Client: The target is the bacterial large ribosomal subunit protein bL17: MRHHVKGRNFGRTKDQRTALLRSLARSLVIHERISTTEAKAKELRPIIEKLVTRARTDTVANRRLVSARLGGDDAATVKLFNTIAPRFAERAGGYTRIVKRSKIALDGRKLAYIAFVN

The starting nanobody is: EVQLLESGGGEVQPGGSLRLSCAASGFTLSDYRMSWYRQAPGKQREWVSTITFLGYIAYAESVKGRFTISRDNAKNTLYLQMSSLRAEDTAVYYCAKSRGSPFVSGVGGFLYWGQGTLVTVKP

Consultant: All structures and binding outcomes here are computational predictions, and none has been measured.

Client: With each chain numbered sequentially, how would F53Y change the binder's engagement with the target?

Consultant: It greatly weakens predicted engagement. Phe53, in the binder's CDR2, rests against target Asp58, Thr59 and Val60, while the tyrosine variant has no reliable pose. The added hydroxyl may be hard to accommodate there. The starting design remains the current lead.

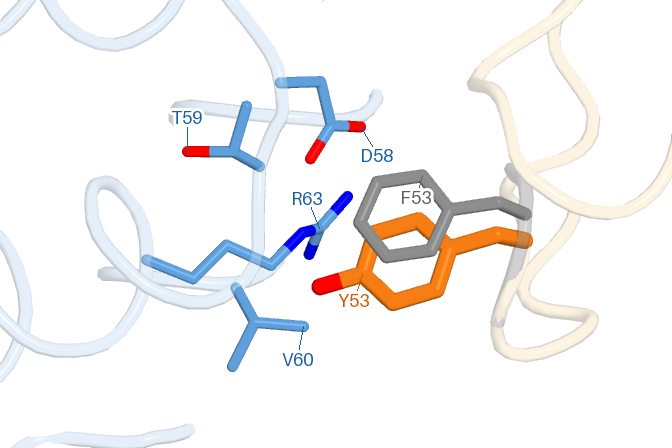
F53Y is shown with the old side chain in gray, the new in orange, and target Asp58, Thr59, Val60 and Arg63 in blue. Only one of the repeated predictions is pictured each time, with dashes for its possible hydrogen bonds; the description keeps to bonds found in a majority of the models.

Client: Where does T50L belong: stronger binder, weaker binder, or no change?

Consultant: Much weaker binder, by prediction. Thr50 in CDR2 only grazes target Asn82 and Pro86, and with leucine no convincing complex emerges. Such light contacts hardly explain the loss, though the larger side chain may crowd the interface.

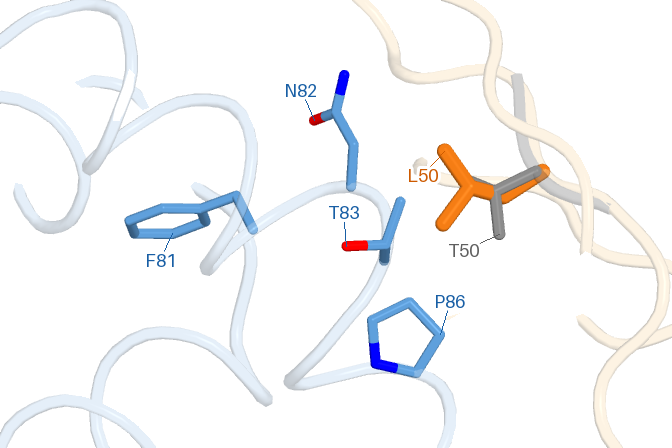
T50L is laid onto the earlier design's pose beside target Phe81, Asn82, Thr83 and Pro86.

Client: How does L54F fare against the current lead?

Consultant: It is predicted to fare far worse. Leu54 in CDR2 lies against target Arg63, while the variant cannot be placed with confidence. Both side chains are hydrophobic, so the ring's size or shape is the likelier problem.

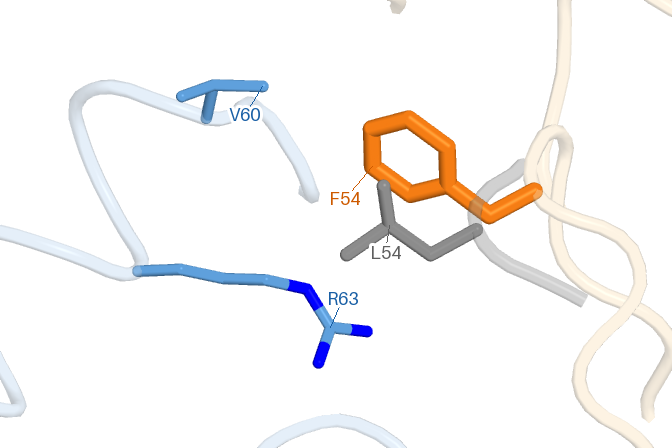
L54F is shown with target Val60 and Arg63.

Client: Would R99L make a stronger or a weaker candidate?

Consultant: Far weaker, the predictions suggest. Arg99 in CDR3 leans on target Thr57 but also sits near the positive charge of target Arg56. Leucine would remove that repulsion, yet it yields no dependable pose. The contacts leave this unexplained.

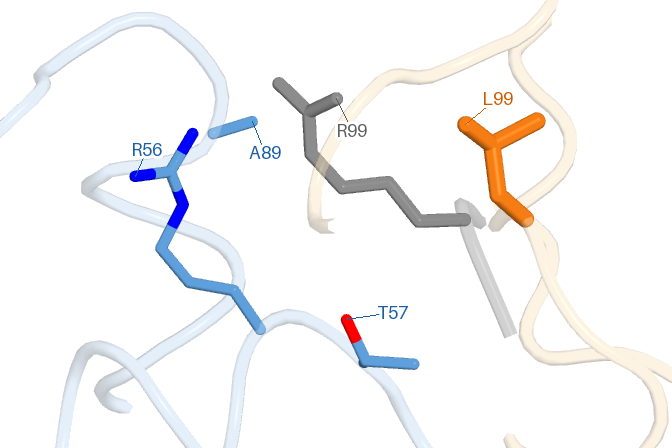
R99L appears beside target Arg56, Thr57 and Ala89.

Client: What does G100P do to engagement?

Consultant: It sharply weakens modelled engagement. Gly100 in CDR3 just brushes target Thr57, Asp58 and Thr59, and the proline variant's placement is uncertain. Proline restricts the backbone and removes its amide hydrogen, so it may prevent the loop from taking a suitable shape.

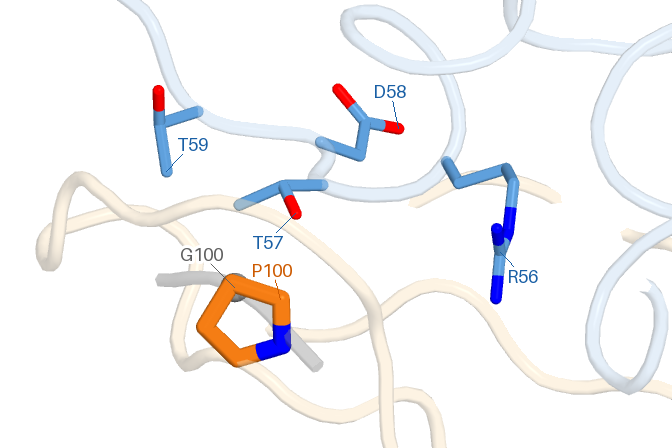
G100P is shown near target Arg56, Thr57, Asp58 and Thr59.

Client: Sort V104S: stronger, weaker, or no change.

Consultant: Stronger, as computed. Val104 in CDR3 has no consistent target contact, whereas Ser104 makes a backbone hydrogen bond with target Thr59. A smaller, polar side chain may let the loop settle closer. V104S is carried forward in the current lead.

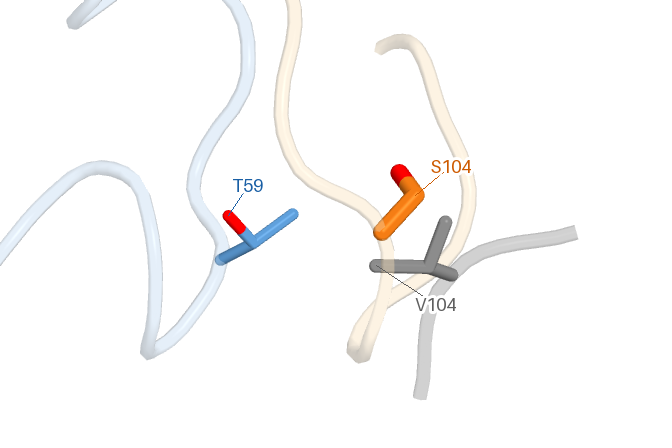
V104S is shown near target Thr59, with the old binder laid onto the new pose.

Client: How does Y56E fare on that background?

Consultant: It is expected to fare better. Tyr56 in CDR2 only skims target Arg63, Val78 and Asn82. Glutamate forms a salt bridge with that arginine and a hydrogen bond with the asparagine, so complementary charge probably serves better than a loosely engaged ring. Y56E joins V104S in the current lead.

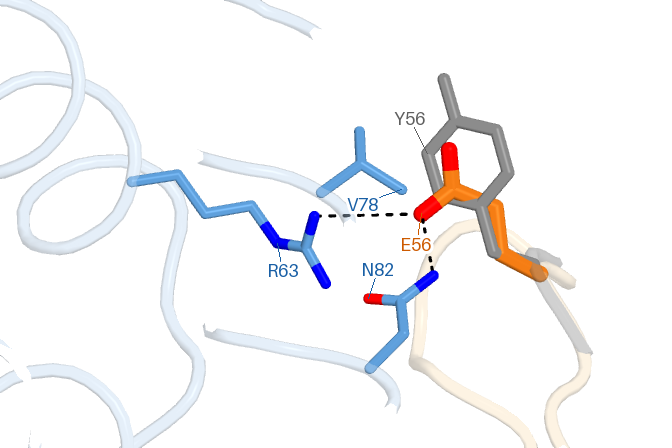
Y56E appears with target Arg63, Val78 and Asn82.

Client: Is the R33Q variant a stronger or a weaker candidate?

Consultant: Much weaker, by prediction. Arg33 in CDR1 hydrogen-bonds to the backbone of target Ala55, Arg56 and Phe81. It also packs against target Arg56, Asp58 and Pro86, and forms a salt bridge with that aspartate. The variant has no trustworthy pose, plausibly because shorter, neutral glutamine cannot span this network.

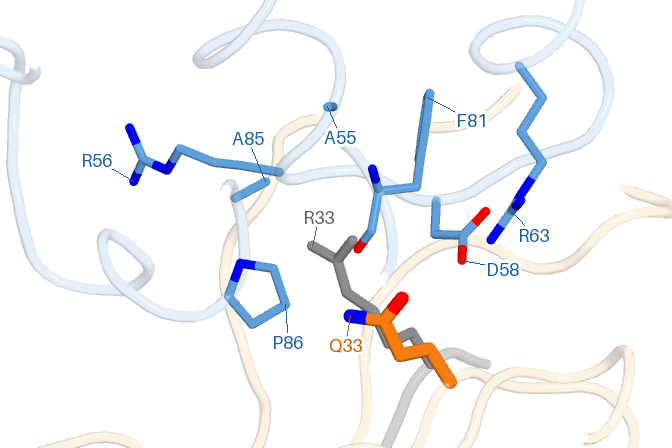
R33Q is shown among target residues including Ala55, Arg56, Asp58 and Phe81.

Client: How would R99Q affect engagement?

Consultant: It weakens predicted engagement. In the current lead, binder Arg99 hydrogen-bonds to the backbone of target Ala89 as well as resting on target Thr57. Glutamine makes only faint contact with target Thr57 and Asp58. The lost contacts may outweigh any relief of repulsion on this background.

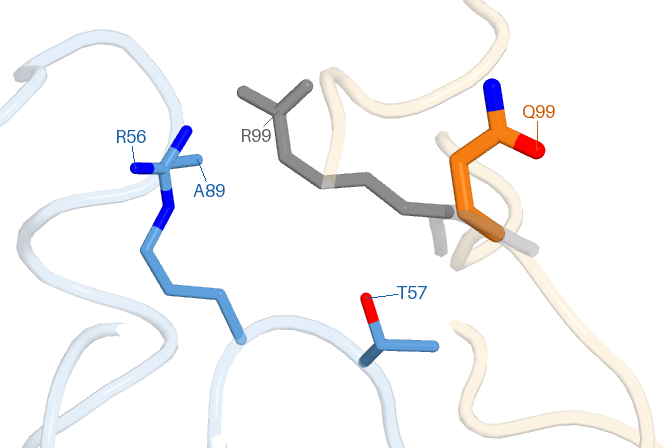
R99Q appears beside target Arg56, Thr57 and Ala89.

Client: Which bin takes R33L: stronger, weaker, or no change?

Consultant: Far weaker, as modelled, with no credible bound arrangement. Leucine offers hydrophobic surface, but its side chain cannot donate the hydrogen bonds that binder Arg33 gives the target backbone. Packing alone appears insufficient here.

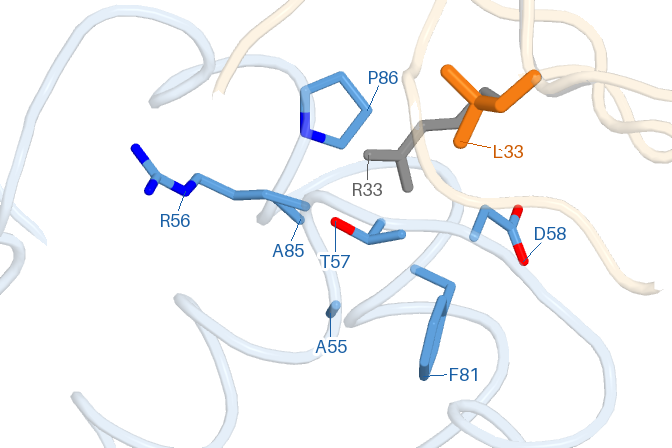
R33L is laid onto the earlier design's pose near target Ala55, Arg56, Asp58, Phe81 and Pro86.

Client: How does V107I compare with the current lead?

Consultant: It is predicted to fare about equally. Both valine and isoleucine at this CDR3 position lie against target Thr53 and Arg54, so the extra carbon seems tolerated without adding anything. The current lead keeps valine.

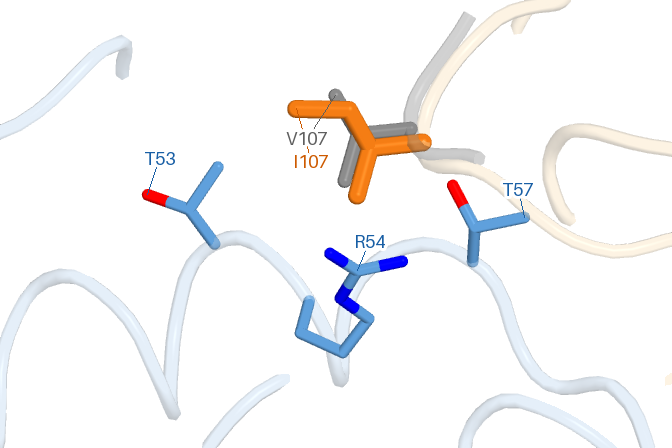
V107I is shown with target Thr53, Arg54 and Thr57.

Client: Would R33E+S101G be a stronger or a weaker candidate?

Consultant: Far weaker, the predictions indicate, and without a reliable pose. Glutamate puts negative charge where binder Arg33 meets target Asp58 and backbone carbonyls. Ser101 in CDR3 scarcely reaches target Thr59, though glycine could loosen the loop. The earlier variants make the charge reversal the main suspect, but this pair does not separate the effects.

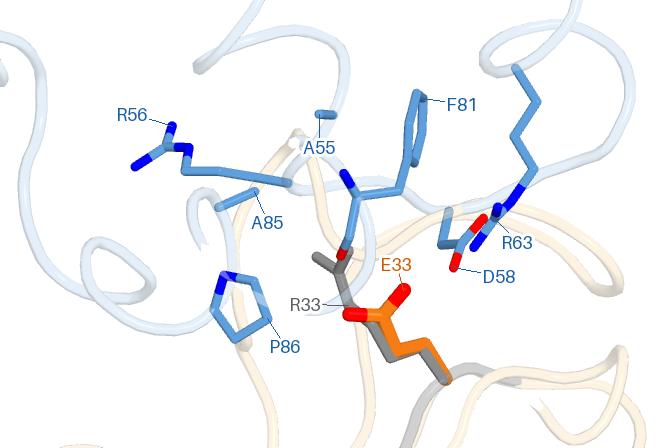
R33E is laid onto the earlier design's pose near target Ala55, Arg56, Asp58 and Phe81.

Client: How would R99E+S105T change engagement?

Consultant: It greatly weakens computed engagement. Binder Glu99 loses arginine's bond to target Ala89 and only grazes target Thr57 and Asp58. Also in CDR3, Ser105 has a backbone hydrogen bond with target Arg54, while Thr105 merely brushes target Ala61. The salt bridge from binder Arg33 to target Asp58 disappears too. Neither substitution can be blamed alone.

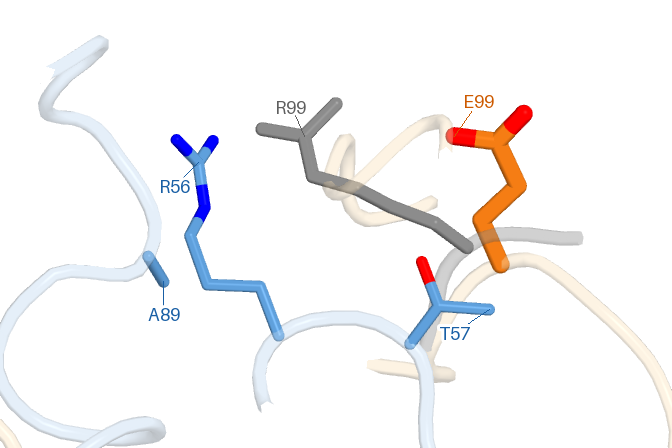
R99E is shown with target Arg56, Thr57 and Ala89.

Client: Classify A58G+S98D: stronger, weaker, or no change.

Consultant: Stronger, by prediction. In CDR3, Ser98 hardly meets target Arg56, whereas Asp98 hydrogen-bonds to the backbone of target Asp58. In CDR2, Ala58 packs against target Asn82, while Gly58 only skims it and target Thr83.

Nearby, binder Thr50 now packs against target Asn82, and binder Ile57 makes a backbone hydrogen bond with it. Binder Glu56 loses its bond to that asparagine but gains packing against target Val78, and binder Arg33 loses its salt bridge. Glycine may let CDR2 resettle while aspartate secures CDR3, but their shares are unknown. Both enter the current lead.

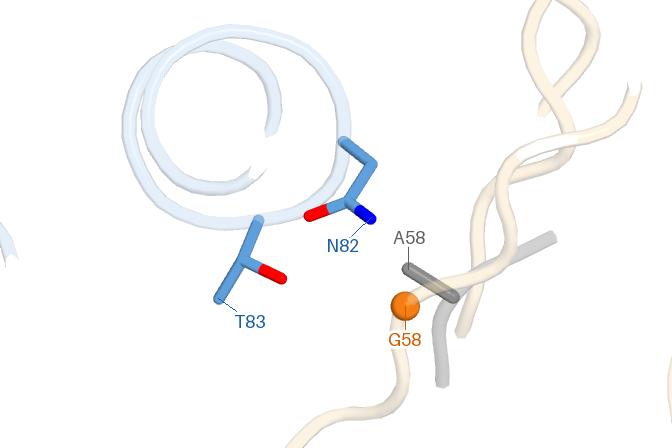
A58G appears beside target Asn82 and Thr83.

Client: How does R99D fare against that design?

Consultant: About equally, as modelled. Binder Asp99 has no lasting target contact, giving up arginine's contacts with target Thr57 and Ala89 along with the like charge near target Arg56. Binder Gly109 gains a backbone hydrogen bond with target Thr57, which may compensate. Arginine thus seems dispensable on this background, though the current lead retains it.

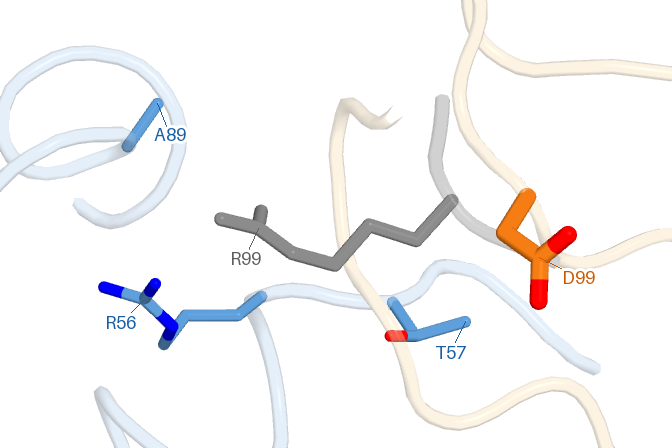
R99D is shown near target Arg56, Thr57 and Ala89.

Client: Would G100K give a stronger or a weaker candidate?

Consultant: Neither; it is predicted to be about equivalent. Binder Gly100 lightly touches target Thr57 and Asp58, while lysine packs against that threonine. Binder Tyr37 gains contact with target Pro86, and binder Arg99 loses both its bond to target Ala89 and its closeness to target Arg56. These changes may cancel. Glycine stays, although the position appears to have room for a side chain.

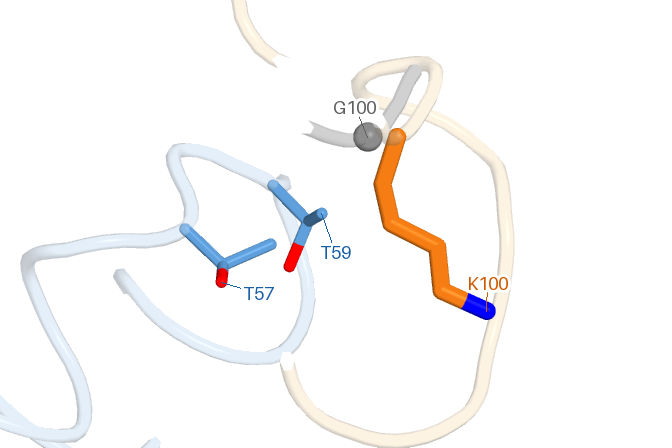
G100K appears with target Thr57 and Thr59.

Client: Which design is best overall?

Consultant: The Y56E+A58G+S98D+V104S variant, which has a confidently modelled interface and is predicted to bind far better than the start: EVQLLESGGGEVQPGGSLRLSCAASGFTLSDYRMSWYRQAPGKQREWVSTITFLGEIGYAESVKGRFTISRDNAKNTLYLQMSSLRAEDTAVYYCAKDRGSPFSSGVGGFLYWGQGTLVTVKP

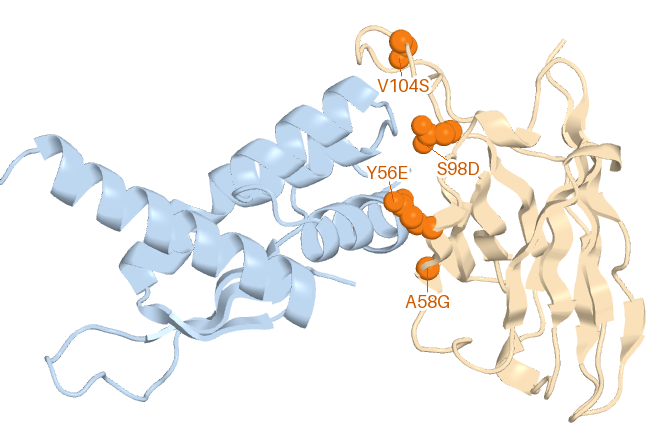
The whole final complex shows the target in pale blue and the binder in pale orange, with side chains that differ from the start as orange spheres.

Client: What does this target want from a binder?

Consultant: The predictions favor arginine at binder position 33, reaching the backbone of target Ala55, Arg56 and Phe81. Those hydrogen bonds seem more important than its salt bridge, which the best design lacks.

In CDR2, they favor Phe53 and Leu54 packing around target Val60 and Arg63, with acidic Glu56 pairing with that arginine. Small residues at binder positions 50 and 58 suit the surface around target Asn82. In CDR3, they favor small, polar Ser104 and the hydrogen-bond acceptor Asp98, the latter assessed only alongside Gly58. Binder Pro102 and Phe103 meet target Val60, while framework Tyr37, Trp47 and Trp113 cover the target around Pro86 to Glu90, though no variant tests these five.

The predictions argue against replacing binder Arg33, adding bulk at positions 50, 53 or 54, or putting proline at 100. Binder position 99 calls for caution: no replacement improves predicted binding, and the cost may depend on the surrounding loop.